Antibody variants against a DUF4314 domain-containing protein

The target was a DUF4314 domain-containing protein from Actinomycetota.

Target sequence: MDAQGARLLAARIRAGVSIGMRIELVGDAGEDTGLCAGDRGVVDQIDDRGHVVVNWDRGFVHEIDPERTPFRPLAA

Starting antibody Fv, numbered sequentially along each chain: VH: QVQLVQSGAEVKKPGASVKVSCKAFGYTFTSYAIHWVRQAPGQGLEWVGWILPSSGLTRYAQKFQGRVTMTRDTSISTAYMELSRLRSDDTAVYYCARAWSFIGDPQLDYWGQGTMVTVSS VL: DIQMTQSPSSVSASVGDRVTIACQASQSIRNWLNWYQQRPGKAPQLLIYKAKKLQSGVPSRFSGSGSGTDFTLTINSLQPEDFATYYCQQAWEAPFTFGGGTKLEIK

Predicted complex (target, then binder):
Amino acid sequence: MDAQGARLLAARIRAGVSIGMRIELVGDAGEDTGLCAGDRGVVDQIDDRGHVVVNWDRGFVHEIDPERTPFRPLAA
Amino acid sequence: QVQLVQSGAEVKKPGASVKVSCKAFGYTFTSYAIHWVRQAPGQGLEWVGWILPSSGLTRYAQKFQGRVTMTRDTSISTAYMELSRLRSDDTAVYYCARAWSFIGDPQLDYWGQGTMVTVSS
Amino acid sequence: DIQMTQSPSSVSASVGDRVTIACQASQSIRNWLNWYQQRPGKAPQLLIYKAKKLQSGVPSRFSGSGSGTDFTLTINSLQPEDFATYYCQQAWEAPFTFGGGTKLEIK
Repeated sequence: MDAQGARLLAARIRAGVSIGMRIELVGDAGEDTGLCAGDRGVVDQIDDRGHVVVNWDRGFVHEIDPERTPFRPLAA
Repeated sequence: QVQLVQSGAEVKKPGASVKVSCKAFGYTFTSYAIHWVRQAPGQGLEWVGWILPSSGLTRYAQKFQGRVTMTRDTSISTAYMELSRLRSDDTAVYYCARAWSFIGDPQLDYWGQGTMVTVSS
Repeated sequence: DIQMTQSPSSVSASVGDRVTIACQASQSIRNWLNWYQQRPGKAPQLLIYKAKKLQSGVPSRFSGSGSGTDFTLTINSLQPEDFATYYCQQAWEAPFTFGGGTKLEIK
């Protein structure tokens, strides 16, 4: 994916995901992250690649690829 | 090559504050979290917290909440830790360390040289 | 908070010996365990991450094993430069607590 395609994807993700939104994973985020279904956090930012950077309740920050890792919003 | 250089030793009285700096060299400062870890003389390591330089987001260990403030200045690639209302049991070497990745994961691959903070009356 | 217990607190060994250091977590941390070496008067250095993965530049005589709550650092064929204190650290959830350390002394 070229830089223009990445910017367009990021813009689309930003339309559906807000900074400060509380989310819960409904699927695992891959072996290397340690994140799994049921993990909760608050969206810190959406980067230029369209990845969602989350401040996880377990105490670390890790991005997820919203195209690969399902999550749901939580009520405030 | 990656290097973290910390400010010099400090001697403080109880009730004072201290601000330790940590300047990053040889990498993109905003791409990696900075953790702070302390070590009292003759004791083990104690995690204080982290800062994400890109956004300024922080997380502190509960025992320091309300007394510690972590900040950064991205224009000079420098992280800071300020500890207030100092007591004698805050006497320790304070280290900054880089996390392996952007994510606040504590794989602390590069460490500063440490800053001795002595709190005595 | 997750408590990390290291044993022994100190060990004396000779050059060439095999040394093992244990670390136990108070709850499962899966494989999210780091090991650090700290030489006297120096900052810690990362040796092993994710329980078993060797950091770049670390000699192959160091190895890690374990998962869940019980972890081991092994040093095969101990060298004089391995005189140091070793710390485990859990990387599962904040606060990212360290073990109490194991001081390795060379006879």

All structures and changes in binding were computed, not measured.

The first design combined heavy S55->N + heavy I103->D + light E93->D, and predicted binding was weaker. Heavy I103 had rested against target V61 and H62, light E93 against target R58, and heavy S55 had grazed target D44. The variant could not be placed reliably. An aspartate near target E63 might be repelled, but no replacement was tested alone. The starting antibody remained the working design.

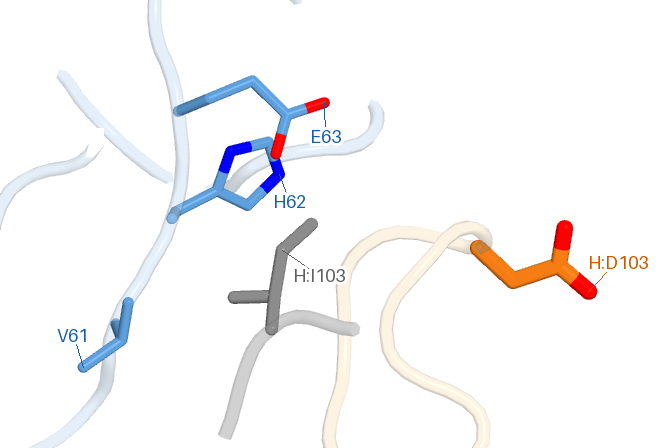
Heavy I103->D laid onto the earlier pose, with the old side chain gray, the new one orange, and target V61, H62 and E63 blue. Throughout, dashed lines are the polar contacts of just the one model drawn; some don't hold up in repeat predictions, and the text doesn't count them.

Heavy I103->K was predicted to boost binding. The lysine gave up the isoleucine's contact with target V61, stayed against H62 and formed a salt bridge with E63. Its long hydrocarbon stem probably preserved some packing while the charged tip paired with the acid. Heavy K103 entered the working design.

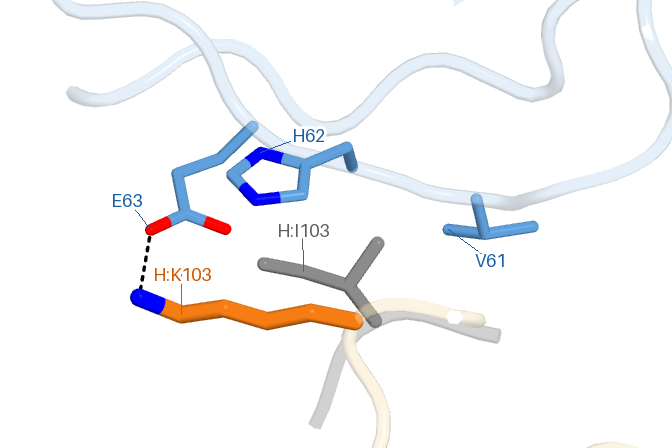
Heavy I103->K beside target V61, H62 and E63.

With heavy S55->N + heavy F102->D + light R30->K + light W92->V, the modelled interaction became much weaker. Light W92 had covered target G34 and R58, heavy F102 had brushed target V53, V61 and E63, and the other two residues had made only marginal contact. No dependable arrangement emerged. Losing two aromatic rings and adding an acid near target E63 were plausible causes, and the set was dropped.

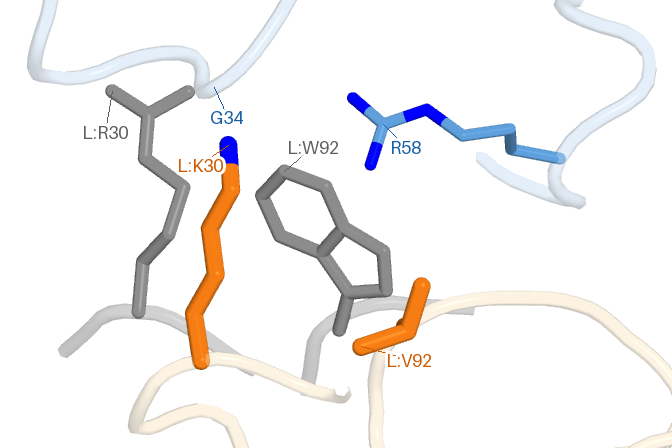
Light W92->V + light R30->K with target G34 and R58.

Light K50->R left predicted binding about the same. Lysine and arginine each made only glancing contact with target D32, so exchanging one positive side chain for another apparently mattered little. The working design kept its lysine.

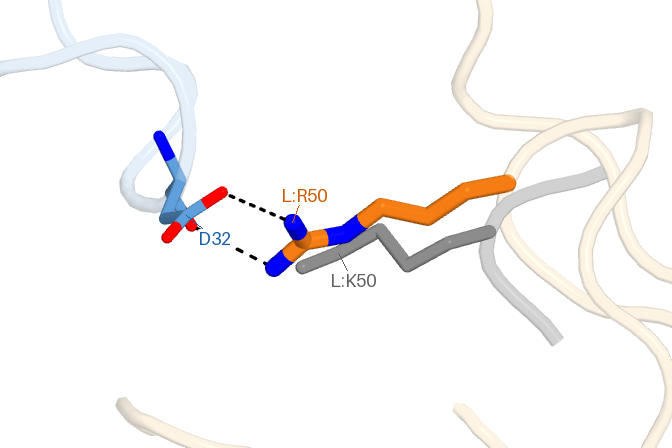
Light K50->R near target D32.

The design carrying light F96->L performed on a par with the working design in silico. The phenylalanine had lain against target G59, whereas the leucine met F60. Elsewhere, heavy S54, S55 and L57 gained contacts with target D44 or Q45, and heavy R59 lost a hydrogen bond to the backbone of target D57. A smaller hydrophobic residue seemed tolerable, but it was not adopted.

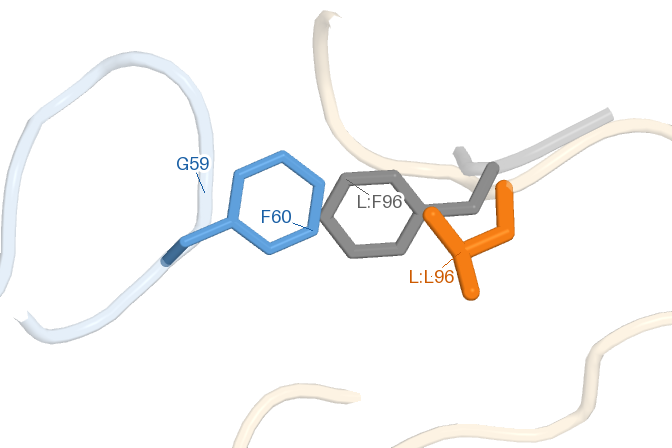
Light F96->L with target G59 and F60.

Heavy K103->L + light W32->L + light E93->D + light A94->T made the antibody far less likely to bind, by the model. Leucine could not reproduce the salt bridge from heavy K103 to target E63, and offered less surface than light W32 had presented to target D32 and T33. Light E93 and A94 had both engaged target R58. Without a trustworthy structure the loss could not be apportioned, and none of the replacements was kept.

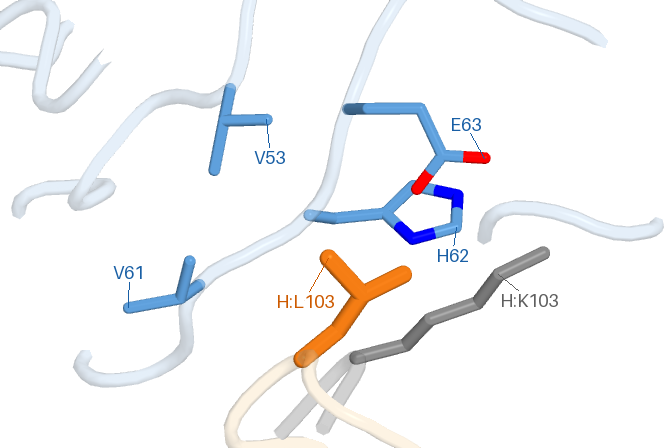
Heavy K103->L among target V53, V61, H62 and E63.

The combination heavy S55->Q + heavy K103->I + light F96->V underperformed in silico and was set aside. Its position on the target was uncertain. Restoring isoleucine removed the charge that paired with target E63, a likely cost given the earlier single replacement. The effects of altering heavy S55, near target D44, and light F96, against target G59, remained unresolved.

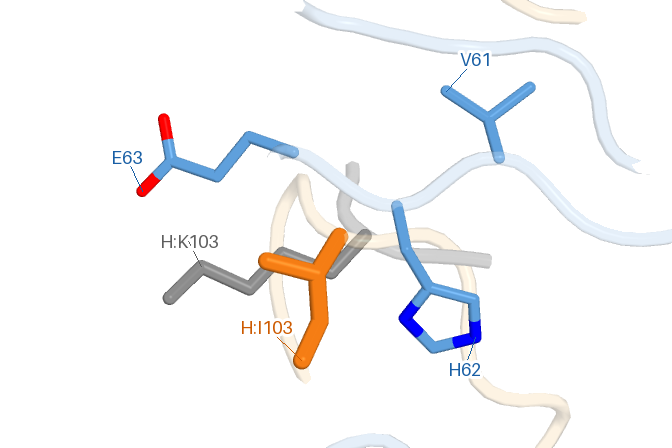
Heavy K103->I beside target V61, H62 and E63.

Light W92->T was predicted to diminish binding. The residue's backbone hydrogen bond to target R58 survived, but the tryptophan's packing against G34 and R58 disappeared. Light K50 gained a salt bridge to target D32, while light R30 bonded to the backbone of target G34 and approached the similarly charged R58. The new polar contacts apparently could not make up for the broad indole ring, so the tryptophan stayed.

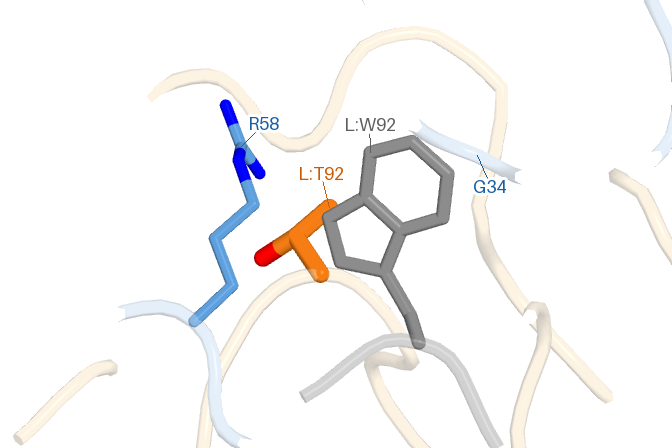
Light W92->T with target G34 and R58.

After heavy G104->D + light E93->S + light F96->G, predicted binding was much weaker. Heavy G104 had shared a main-chain hydrogen bond with target V61, and light E93 and F96 had leaned on target R58 and G59, respectively. The new complex could not be modelled with confidence. A side chain in place of glycine may have crowded the close backbone approach, while the smaller light-chain residues may have left gaps. The working design was unchanged.

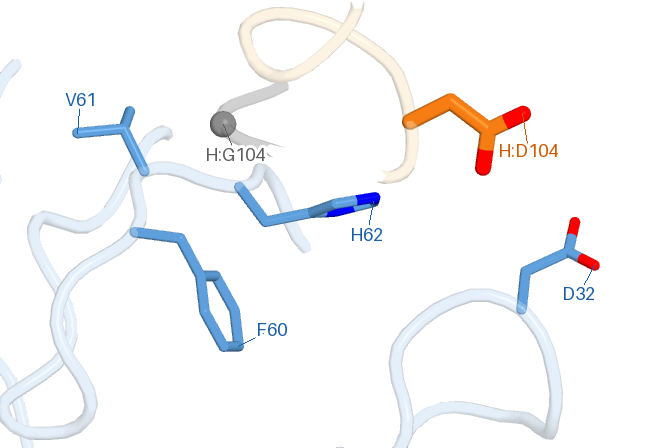
Heavy G104->D laid onto the earlier pose, with target D32, F60, V61 and H62.

Light W32->L + light K50->R + light F96->Y weakened the modelled interaction. Light Y96 still met target G59 and added hydrogen bonds to the backbone of R58, G59 and F60, and light R50 bonded to the backbone of target D32. Light L32, however, only skimmed target G34 and R58, whereas the tryptophan had lain against D32 and T33. Since light K50->R alone had been neutral, suspicion fell on the other two replacements. Extra hydrogen bonds had not ensured a better design, and the set was discarded.

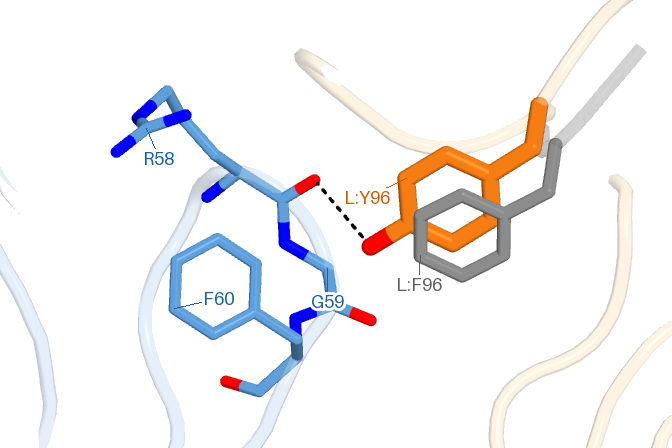
Light F96->Y beside target R58, G59 and F60.

Heavy A99->P + heavy K103->T + heavy P106->R + heavy L108->F outperformed the working design in silico. Heavy T103 traded the salt bridge for hydrogen bonds to target E63 and the backbone of V61, and nestled against V61. Heavy R106 reached target F60, which the proline had not, although it also neared the positive R58. Heavy positions 99 and 108 had no persistent target contact before or after. Heavy S54 and S55 gained hydrogen bonds to target Q45 and D44, while light F96 lost its contact with target G59. No single replacement could be credited, and all four were carried forward.

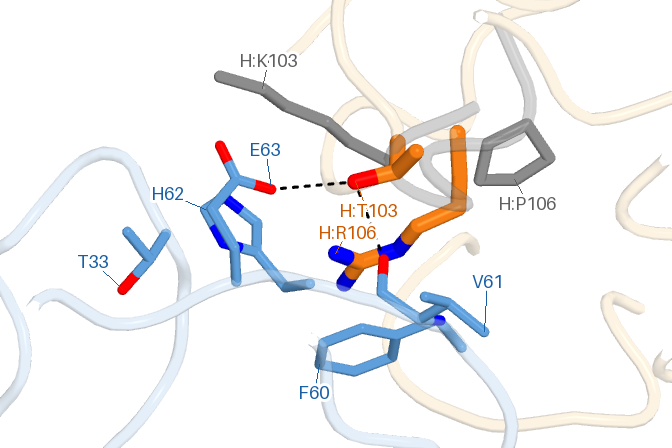
Heavy K103->T + heavy P106->R with target T33, F60, V61, H62 and E63.

The design with heavy L57->N + heavy R59->H + heavy G104->I + heavy R106->F was much less likely to bind, by the model, and was not retained. Heavy L57 had rested on target D44 and N55, and heavy R59 had hydrogen-bonded to target N55 and the backbone of W56. Heavy G104 had sat near target V61 and H62, and heavy R106 against target F60. No reliable structure showed what survived, although bulk at the glycine position was again a possible cause.

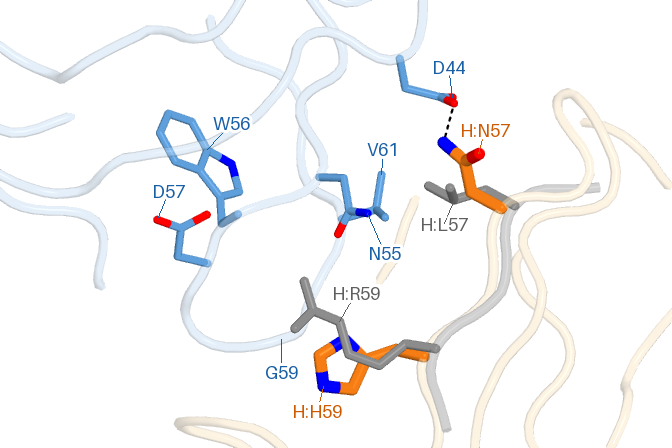
Heavy R59->H + heavy L57->N with target D44, N55, W56, D57, G59 and V61.

Heavy L57->E was predicted to diminish binding sharply. The leucine had fitted against target D44 and N55, but the glutamate scarcely reached N55. The hydrogen bonds from heavy S54 and S55 to target Q45 and D44 also vanished, as did the contact of heavy W50 with target F60. Placing a negative charge beside target D44 probably unsettled the whole loop. The leucine was kept.

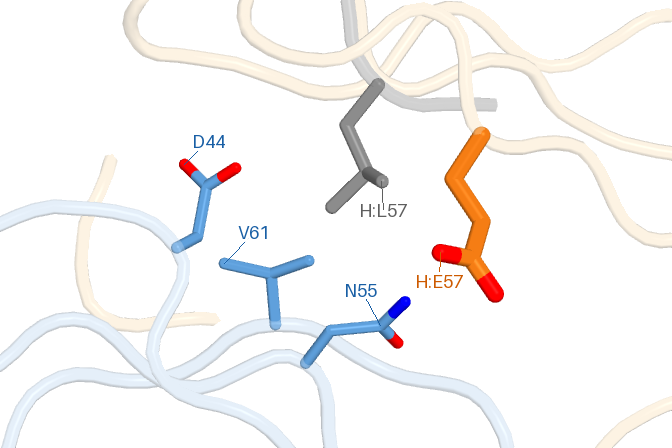
Heavy L57->E near target D44, N55 and V61.

With heavy A33->I + heavy P99->A + heavy T103->K, predicted binding was stronger. Heavy I33 reached target V61, with which the shorter alanine had made no lasting contact. Heavy K103 exchanged the threonine's contacts for the salt bridge to target E63 and a backbone hydrogen bond to H62, while heavy position 99 still had no stable partner. Heavy F102 also settled against target V53 and formed a main-chain hydrogen bond with E63. Added hydrophobic packing and the restored charge pair may both have helped. This became the working design.

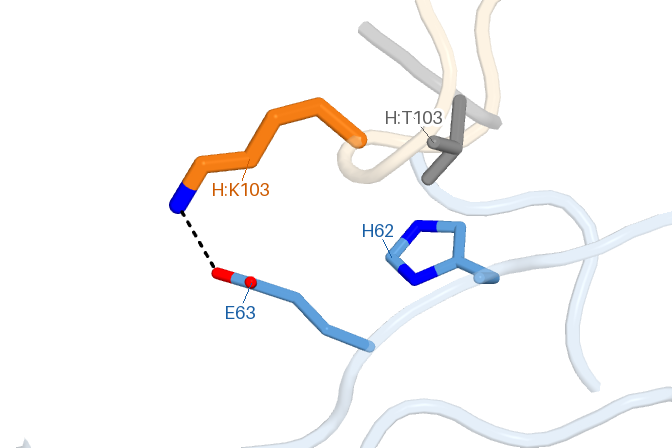
Heavy T103->K with target H62 and E63, the old binder laid onto the new pose.

Heavy S55->L underperformed in silico. The serine had hydrogen-bonded to target D44 and touched Q45, whereas the leucine merely lay against D44. Heavy W50, L52 and S54 also lost contacts with target F60, V61 and Q45, respectively. A small hydroxyl side chain seemed better suited to this polar patch, and the serine remained.

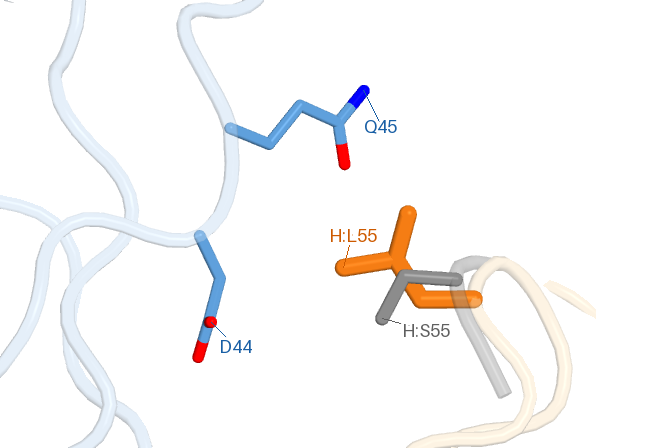
Heavy S55->L beside target D44 and Q45.

Heavy S54->T made no appreciable difference to the modelled interaction. Both residues hydrogen-bonded to target Q45, suggesting that the extra methyl group was accommodated. Heavy G104 gained a main-chain hydrogen bond with target V61, while heavy R106 lost its bond to the backbone of target T33. The replacement was not taken up.

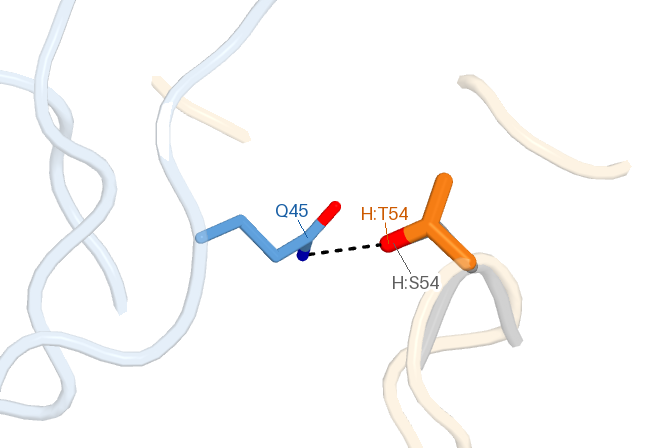
Heavy S54->T beside target Q45.

After heavy R59->L, the antibody was about as likely to bind as before, by the model. The leucine maintained contact with target G59 but lacked the arginine's hydrogen bonds to N55 and the backbone of W56. Those bonds may have contributed little overall, since polar groups must give up water to form them. The working design retained the arginine.

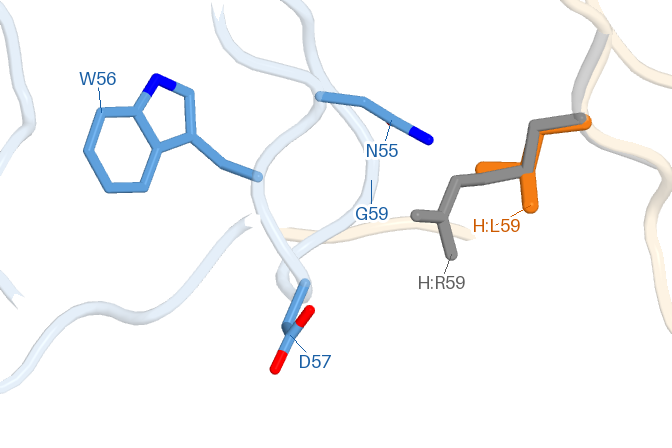
Heavy R59->L with target N55, W56, D57 and G59.

Heavy I33->R + heavy R59->V + heavy F102->P + heavy K103->N gave much weaker predicted binding and was rejected. Heavy P102 and N103 preserved the backbone hydrogen bonds to target E63 and H62, but the aromatic packing against V53 and E63 was gone, along with the salt bridge. Heavy R33 only grazed target V61, and heavy V59 hardly met target N55. Backbone bonds apparently could not compensate for so many side-chain losses.

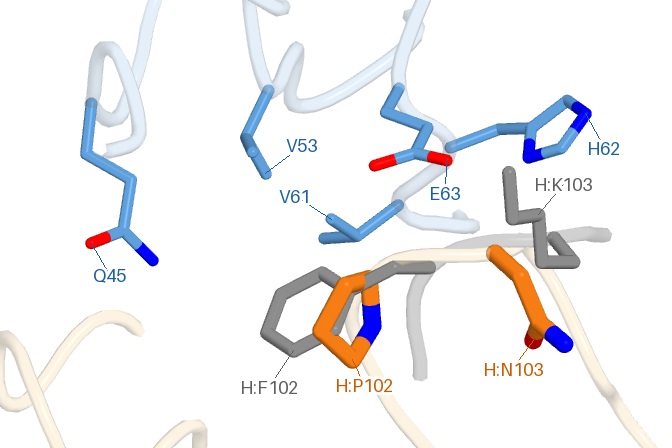
Heavy F102->P + heavy K103->N with target Q45, V53, V61, H62 and E63.

The best design overall differed from the start by heavy A33->I + heavy I103->K + heavy P106->R + heavy L108->F. Its predicted binding was far stronger, and its interface was modelled with confidence.

Best design: VH: QVQLVQSGAEVKKPGASVKVSCKAFGYTFTSYIIHWVRQAPGQGLEWVGWILPSSGLTRYAQKFQGRVTMTRDTSISTAYMELSRLRSDDTAVYYCARAWSFKGDRQFDYWGQGTMVTVSS VL: DIQMTQSPSSVSASVGDRVTIACQASQSIRNWLNWYQQRPGKAPQLLIYKAKKLQSGVPSRFSGSGSGTDFTLTINSLQPEDFATYYCQQAWEAPFTFGGGTKLEIK

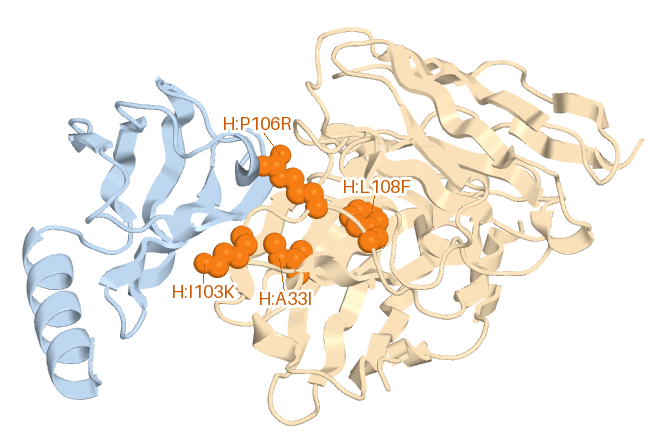
The whole final complex, with the target pale blue, the binder pale orange and side chains that differ from the start as orange spheres.

Taken together, the predictions favored a binder that followed the target from R58 through the strand spanning G59 to E63, supporting backbone hydrogen bonds with side-chain packing. Hydrophobic heavy I33, W50 and L52 gathered around target V61, aromatic heavy F102 covered target V53, and heavy R106 reached target F60, although none was tested alone. Heavy position 103 did best with a side chain that engaged target E63, most clearly lysine. Near target D44 and Q45, the predictions favored a small hydroxyl residue at heavy 55 and leucine at heavy 57, with either serine or threonine at heavy 54. On the light chain, they favored tryptophan at 92 and, less certainly, at 32, over the target surface around T33, G34 and R58.

Heavy 59 and light 96 tolerated leucine, and light 50 tolerated arginine. The clearest things to avoid were an acid at heavy 57, a bulky hydrophobic residue at heavy 55 and a small residue at light 92. Acids near target E63 and replacement of heavy G104 also looked unfavorable, though only in designs that changed several positions at once.